The target was H-NS/StpA-binding protein 2 from Serratia.

Target sequence: MTSTIDYLMTFRKCSSLDSLEKVYDKLNYSLTDDNEMSNMYRAADHRRAELVSGKLFDLGRVPKSLWAQVL

Starting antibody Fv, numbered sequentially along each chain: VH: QVQLVQSGAEVKKPGASVKVSCKAFGYGSGHSDTHWVRQAPGQGLEWVGWIKLFSGRTNYAQKFQGRVTMTRDTSISTAYMELSRLRSDDTAVYYCARFRPNSRRLDIWGQGTMVTVSS VL: DIQMTQSPSSVSASVGDRVTIACRASESISNYLNWYQQRPGKAPQLLIYAASNLQSGVPSRFSGSGSGTDFTLTINSLQPEDFATYYCQQNKNDRYTFGGGTKLEIK

A model of the two together, with the target as the first chain:
């Protein structure tokens, strides 16, 4: 089962929100295991926060305010 | 496992707007694409549209273009549907449903929200 | 949009009967068709996905078949809890559509 950090390394190849979304959509449509999907989802949120903030974070260190979509 | 809980029933006058919420509970729930489906009393199911919770991208049935807006707040795992310029034929139960992309199915449904539009 | 036509619109049957419900798409949708059951006063529940696959927890008396434009839902040996309305739904494209429904009533 691919880990959250493995998915994050994949998503870190994306330098824009648009490219992140395309990779996310492909994975979201192809994965079947709920635990693996959860790992992928966590990594996608992490990378979105990185792209929005312009900073990299260690896994688990993203400020909570950056997990949310713009309200 | 995953559960969708919708906001309570609404009574509105013609011309008003309504905003229905759909909060997801359980494993991985904040990222699933959400569909909205309505059912007028005694009638069949009618697809309203979908929202991709990750991106916020939407797609609406042609009938609702210009009157429906779907939004989300991923921090609280909640999808929203707002329908404006209400008329009496918008009276229906509005359902949200989780989309499973790997088999294109709506496998978890909310309990429904009755919206009644009357003068 | 892809139009979905269900027939019949209603059917009366007895416990133990075999019932077949048809759904036709206005263009080929391959196997991108789901079936849902809705009991009175309840939210819909998924029965069949990808034309023929049973959702987890669905009794084996339900089966789906077809591809392209013509699809069927079959219920063998009807039980009292099967008296409900059944909907097909295409999911080939981004603009999902439901059939008009088939109401299954006790005879």
């Amino acid at each position: 089962m691919t880990s959250t950090i493995d998915y994050l390394m994949t998503f870190r190849k994306c330098s824009s929100l648009d490219s992140l979304e395309k990779v996310y959509d492909k994975l979201n449509y192809s994965l079947t295991d709920d635990n693996e999907m959860s790992n992928m989802y966590r990594a996608a949120d992490h990378r979105r926060a990185e792209l929005v903030s312009g900073k990299l974070f260690d896994l688990g260190r993203v400020p909570k305010s950056l997990w949310a979509q713009v309200l | 496992q995953v559960q969708l809980v919708q906001s309570g029933a609404e009574v509105k006058k013609p011309g008003a707007s309504v905003k229905v919420s759909c909060k997801a509970f359980g494993y991985g729930s904040g990222h699933s694409d959400t569909h909205w489906v309505r059912q007028a009393p005694g009638q069949g199911l009618e697809w309203v549209g979908w929202i991709k919770l990750f991106s916020g991208r939407t797609n609406y049935a042609q009938k609702f273009q210009g009157r429906v807006t779907m939004t989300r707040d991923t921090s609280i795992s909640t999808a929203y549907m707002e329908l404006s310029r209400l008329r009496s034929d918008d009276t229906a139960v509005y359902y949200c449903a989780r989309f499973r992309p790997n088999s294109r199915r709506l496998d978890i449904w909310g309990q429904g929200t009755m919206v009644t539009v009357s003068s | 949009d892809i139009q979905m036509t269900q027939s019949p619109s209603s059917v009366s049957a007895s416990v133990g009967d075999r019932v077949t419900i048809a759904c036709r798409a206005s263009e080929s949708i391959s196997n991108y068709l789901n079936w849902y059951q809705q009991r009175p006063g309840k939210a819909p529940q998924l029965l069949i996905y990808a034309a023929s696959n049973l959702q987890s927890g669905v009794p084996s008396r339900f089966s789906g078949s077809g591809s392209g434009t013509d699809f069927t839902l079959t219920i063998n040996s009807l039980q009292p809890e099967d008296f409900a309305t059944y909907y097909c739904q295409q999911n080939k494209n981004d603009r999902y559509t439901f059939g008009g429904g088939t109401k299954l009533e006790i005879k």

All structures and effects on binding here are a prediction model's presumably reasonable guesses, and none was measured.

Step 1, VH S55F, was predicted to boost binding. In CDR-H2, the serine had touched and hydrogen-bonded to target Glu21. Phenylalanine gave up that bond but lay against target Leu20, Glu21 and Tyr24, and covering this partly nonpolar helix face was probably worth more. The pose shifted, adding hydrogen bonds from VH His31 to target Tyr24 and from VH Asn102 to the backbone of target Leu31, while VH Phe54 left target Leu20. This design became the reference, the basis for further mutation and comparison.

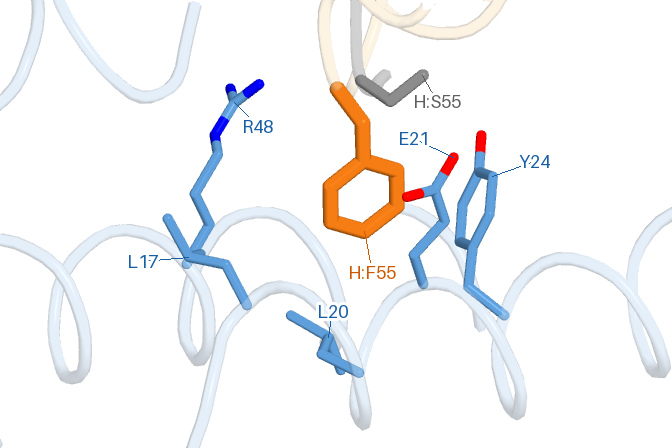
VH S55F near target Leu20, Glu21 and Tyr24, with the old side chain gray, the new one orange and target residues blue. In every panel, a dashed line is a polar contact in that particular model; the text follows the consensus of the predictions, so the two can differ.

In step 2, VH R100K left predicted binding unchanged. This CDR-H3 arginine only grazed target Asp34, and lysine found no lasting partner, so there was apparently little to lose. The reference kept arginine.

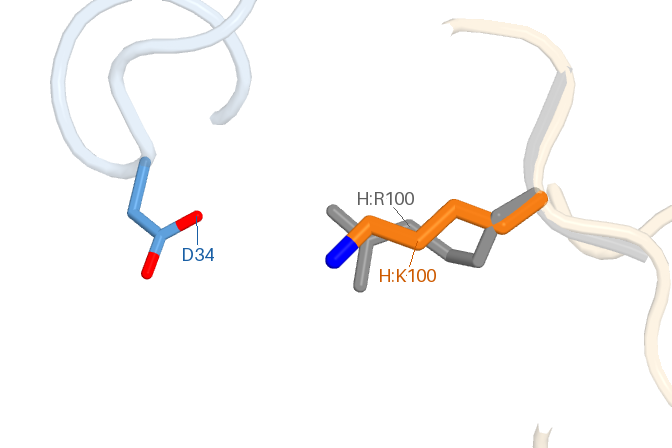
VH R100K beside target Asp34.

Step 3 combined VH F55K/R57K/N102Q, and predicted affinity was far lower. The reference had the VH Phe55 ring packing, a salt bridge from VH Arg57 to target Glu21, and the bond from VH Asn102 to target Leu31. The variant could not be placed reliably and was dropped. Losing the ring was a plausible cause, but the mutations could not be separated.

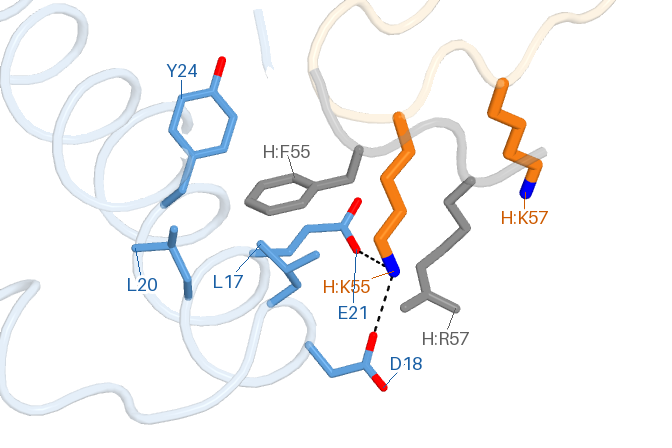
VH F55K/R57K with target Asp18, Leu20, Glu21 and Tyr24.

VH R100L with VL D94S, step 4, was predicted to be harmless but brought no gain. Leucine lost the marginal contact with target Asp34, and VL position 94, in CDR-L3, had no stable contact with either side chain. Neither mutation was kept.

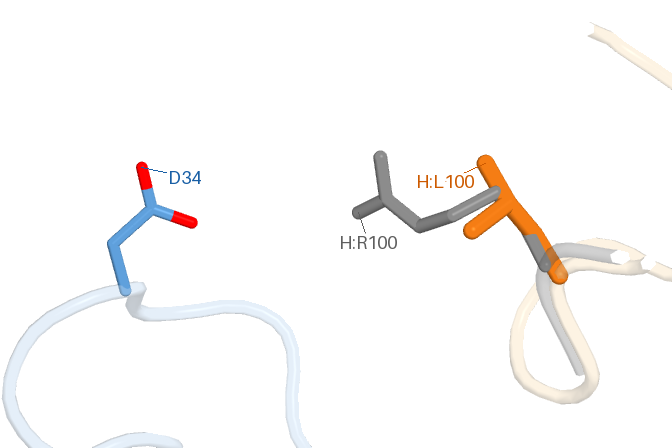
VH R100L beside target Asp34.

Step 5 paired VH G30N with VL R95P and was superior by the score. Neither position, in CDR-H1 and CDR-L3 respectively, engaged the target steadily before or after. Elsewhere, the backbones of VH His31 and VH Asn102 gained hydrogen bonds to target Asn28, and VH Asn102 met target Met37, while VH Tyr27 lost a bond to the backbone of target Asp34. Removing a glycine or adding a proline restricts a loop, so the benefit may have come through loop shape. Both mutations entered the reference.

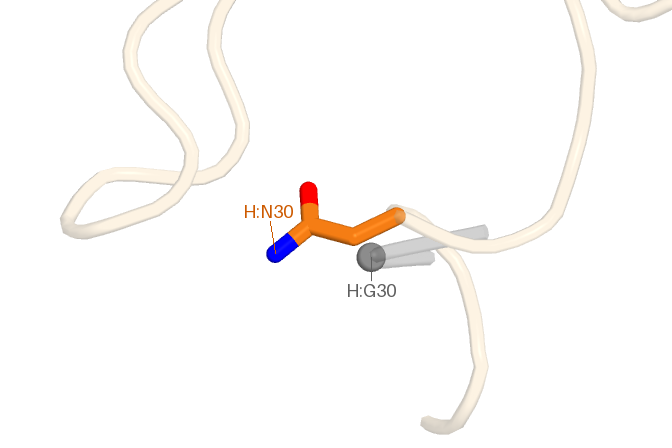
VH G30N, with no target residue near enough to draw.

With VH F54Y in step 6, predicted affinity was about the same. The CDR-H2 phenylalanine had nestled against target Tyr24, Ala44, Asp45 and Arg48, its backbone hydrogen-bonded to that arginine. Tyrosine retained most of this and added bonds to target Asp45 and the backbone of target Ala44 and Asp45, although VH Asn102 lost its bond to target Leu31. The new bonds may have only repaid the cost of stripping water from the hydroxyl. Phenylalanine stayed.

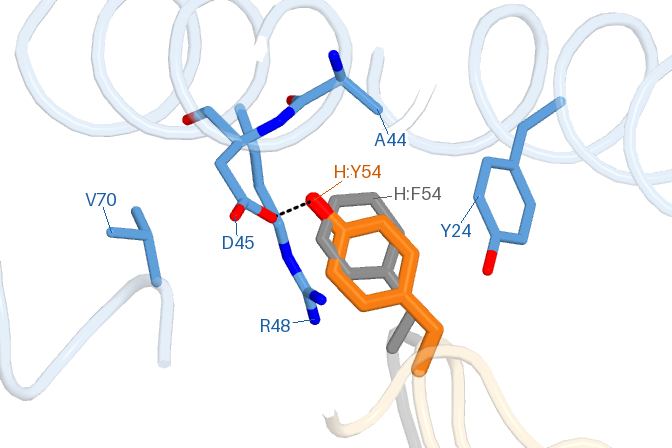
VH F54Y among target Tyr24, Ala44, Asp45 and Arg48.

Step 7, VH H31D/F54W/P101A, was predicted to diminish binding sharply. VH His31 had packed against target Tyr24 and Tyr41 and bonded to target Asp45, while VH Pro101 rested on target Asn28 and Tyr29. No trustworthy pose emerged. Aspartate may have repelled target Asp45, tryptophan may have crowded the phenylalanine site, and alanine offered less surface than proline. The set was discarded.

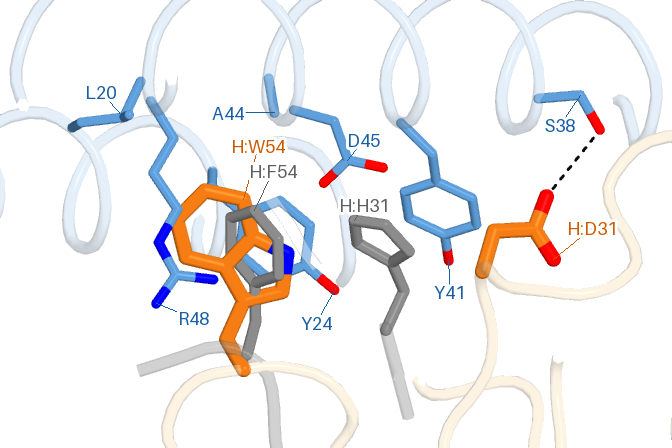
VH H31D/F54W with target Tyr24, Tyr41, Asp45 and Arg48.

In step 8, VH N102W was far inferior by the score. The CDR-H3 asparagine had bonded to the backbone of target Asn28 and Leu31 and touched target Met37. Tryptophan appeared in a different pose, against target Leu20, Glu21, Tyr24, Tyr41, Ala44, Asp45 and Arg48, the surface previously held by CDR-H1 and CDR-H2. Its broad packing apparently could not replace the original arrangement, and asparagine was retained.

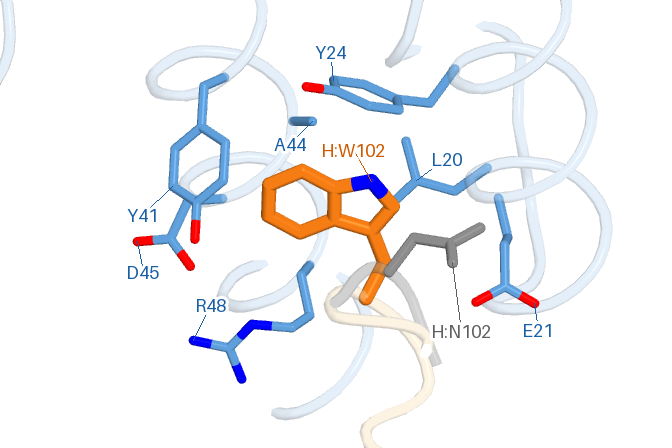
VH N102W near target Leu20, Tyr24, Tyr41 and Arg48, with the old binder laid onto the new pose.

Predicted binding was greatly reduced by VH F55N in step 9. The ring that had covered target Leu20, Glu21 and Tyr24 was gone, and the variant had no dependable placement. Together with the earlier serine, this suggested that small polar side chains suited the patch poorly. The reference stood.

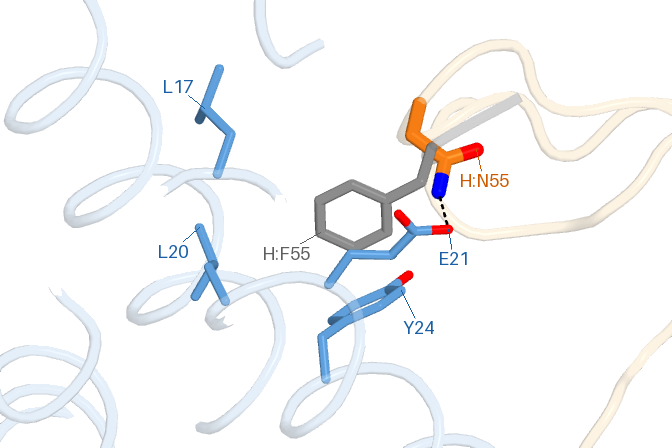
VH F55N with target Leu17, Leu20, Glu21 and Tyr24.

Step 10, VH D33N/T34I/R105K, was predicted to be helpful. None of these CDR-H1 and CDR-H3 positions held a steady target contact in either design. VH Tyr27 gained a hydrogen bond to target Ser38, while VH His31 lost its backbone bond to target Asn28 and VH Asn102 left target Met37. The contacts did not clearly explain the gain. All three mutations were carried into the reference.

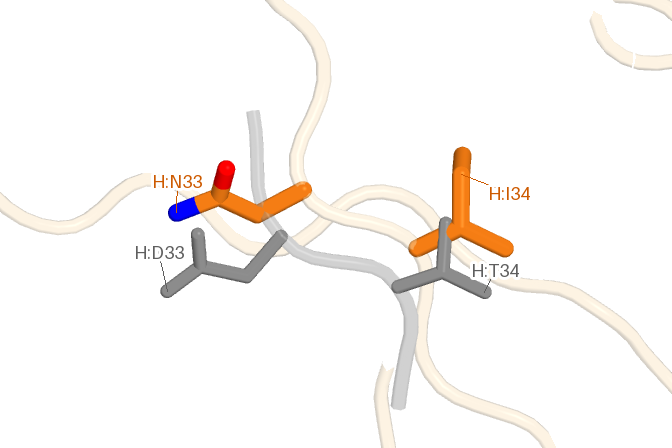
VH D33N/T34I, with no target residue within drawing range.

VH F54D, step 11, made predicted affinity much lower. Aspartate touched and hydrogen-bonded to target Tyr24 but lost the ring's contacts with target Ala44, Asp45 and Arg48. VH Phe55 reached that arginine, and the like-charged framework residue VH Arg72 no longer sat close to it, yet neither change compensated. A short acid probably filled the site poorly and was unwelcome near target Asp45. It was not kept.

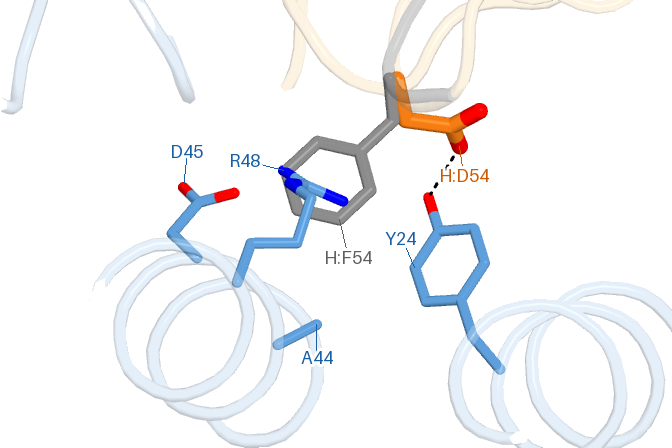
VH F54D among target Tyr24, Ala44, Asp45 and Arg48.

Step 12 introduced VH N30S/H31M/F54Q and was predicted to be very harmful. VH position 30 remained peripheral. Methionine merely brushed target Tyr41, losing the histidine's bonds to target Tyr24 and Asp45. Glutamine bonded to target Asp45 and the backbone of target Tyr41 but packed only against target Tyr24. The pose shifted, breaking the salt bridge from VH Lys52 to target Asp25. New polar contacts seemed a poor exchange for two rings, and the reference was unchanged.

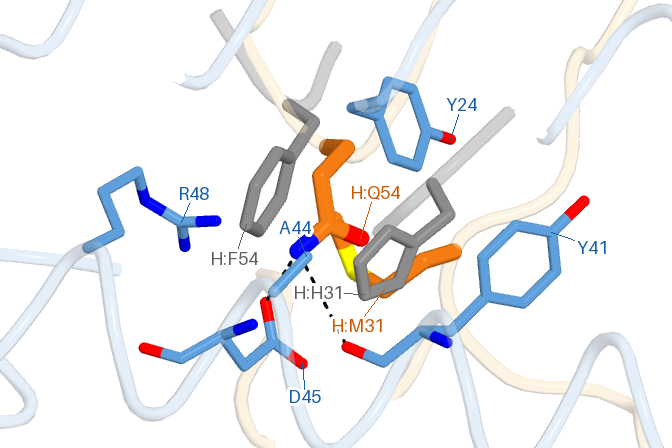
VH H31M/F54Q with target Tyr24, Tyr41, Asp45 and Arg48.

For VH H31N/F54I/R100F in step 13, predicted binding was strongly reduced. In a shifted pose, asparagine contacted target Met37 and Tyr41 instead of bridging target Tyr24 and Asp45. Isoleucine kept much of the old ring's packing but lost target Arg48. The new phenylalanine lay on target Thr32 and Met37, which apparently did not offset these losses. The variant was set aside.

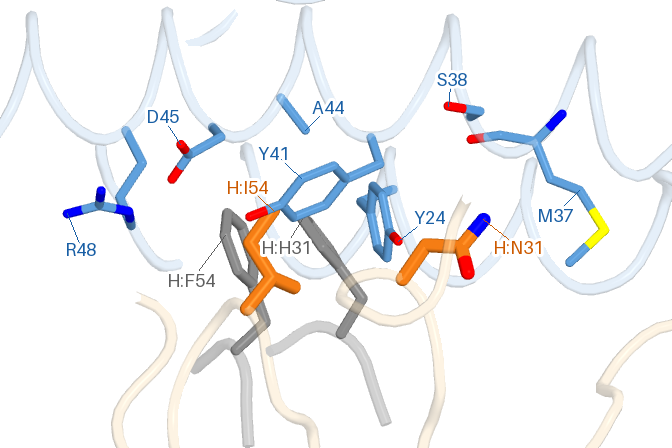
VH H31N/F54I with target Tyr24, Met37, Tyr41 and Asp45.

Step 14, VH Y27E/F54P/F55M, was markedly inferior by the score. In CDR-H1, glutamate touched target Asn35 in place of the tyrosine's bonds to target Ser38 and Arg42. Proline retained only target Tyr24, while methionine left that residue and spread over target Leu17, Leu20, Glu21 and Arg48. The pose moved, and VH His31 lost its bonds to target Tyr24 and Asp45. Removing these rings together probably unseated their neighbors too, and none of the mutations was adopted.

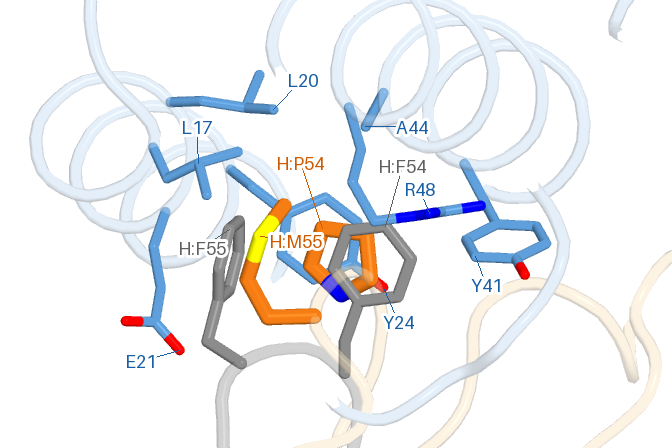
VH F54P/F55M with target Leu17, Leu20, Glu21, Tyr24 and Arg48.

In step 15, VH F54L/R104S was predicted to diminish binding greatly. Like isoleucine, leucine packed against target Tyr24, Tyr41, Ala44 and Asp45 but missed target Arg48. Serine lost the CDR-H3 arginine's faint contact with target Tyr29. As the pose shifted, VH Tyr27 left target Ser38 and VH His31 lost its bond to target Tyr24. Hydrophobicity alone seemed insufficient at VH position 54, although leucine was not tested separately. The pair was dropped.

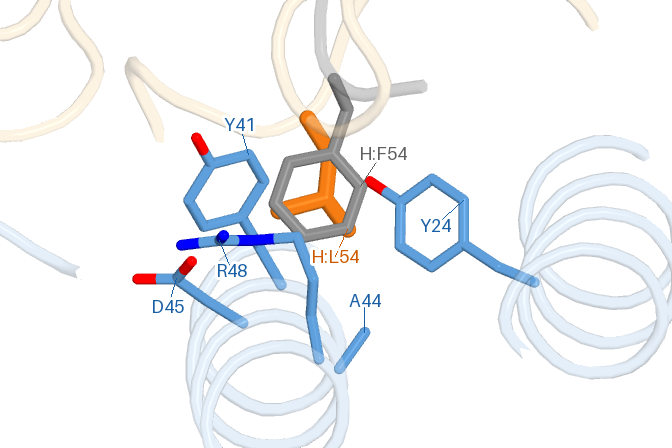
VH F54L among target Tyr24, Tyr41, Ala44, Asp45 and Arg48.

With VH F54S/P101V/R104I in step 16, predicted affinity was far lower. The mutations removed the ring between target Tyr24 and Arg48, the proline against target Asn28 and Tyr29, and the arginine skimming target Tyr29. Lost packing was a likely cause, but the pose was too uncertain to show new contacts. The reference was retained.

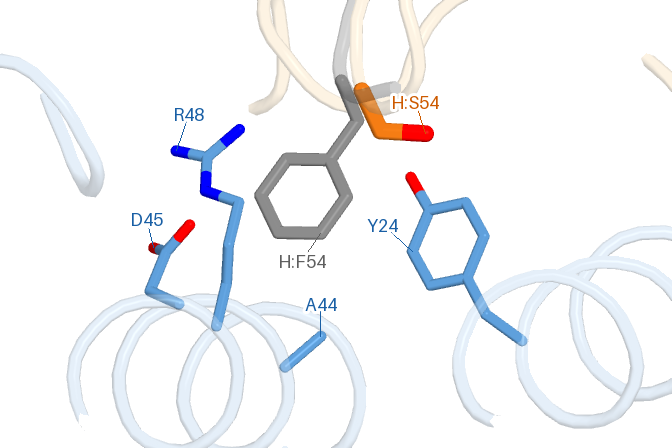
VH F54S near target Tyr24, Ala44, Asp45 and Arg48, with the variant laid onto the earlier design's pose.

The best design was the reference from step 10, carrying VH G30N/D33N/T34I/S55F/R105K and VL R95P. Its predicted binding was greatly improved over the start, and its interface was modelled with confidence.

Final design: VH: QVQLVQSGAEVKKPGASVKVSCKAFGYGSNHSNIHWVRQAPGQGLEWVGWIKLFFGRTNYAQKFQGRVTMTRDTSISTAYMELSRLRSDDTAVYYCARFRPNSRKLDIWGQGTMVTVSS VL: DIQMTQSPSSVSASVGDRVTIACRASESISNYLNWYQQRPGKAPQLLIYAASNLQSGVPSRFSGSGSGTDFTLTINSLQPEDFATYYCQQNKNDPYTFGGGTKLEIK

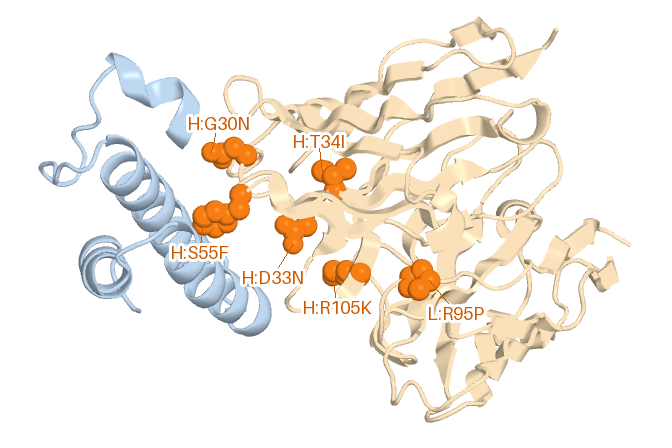
The whole final complex, with the target pale blue, the binder pale orange and side chains that differ from the start as orange spheres.

Against this target, the predictions favored a cluster of rings around target Tyr24. At VH position 54, phenylalanine or tyrosine spanned from there to target Ala44 and Arg48. VH Phe55 covered target Leu20 and Glu21, and VH His31 combined packing on target Tyr41 with bonds to target Tyr24 and Asp45, though it was never mutated alone. Around this core, positive side chains met acidic ones: VH Lys52 paired with target Asp25, and VH Arg57 with target Asp18 and Glu21. VH Tyr27 bonded to target Ser38 and Arg42, while the compact VH Pro101 and VH Asn102 fitted against target Asn28, Tyr29 and Leu31.

The predictions disfavored an acid at VH position 54, small polar residues at VH position 55 and tryptophan at VH position 102, along with every combination that replaced VH Phe54. VH position 100 tolerated lysine or leucine, and extra hydrogen bonds did not guarantee higher predicted affinity. Once the rings were in place, the favored mutations left them intact and changed loop positions outside direct contact.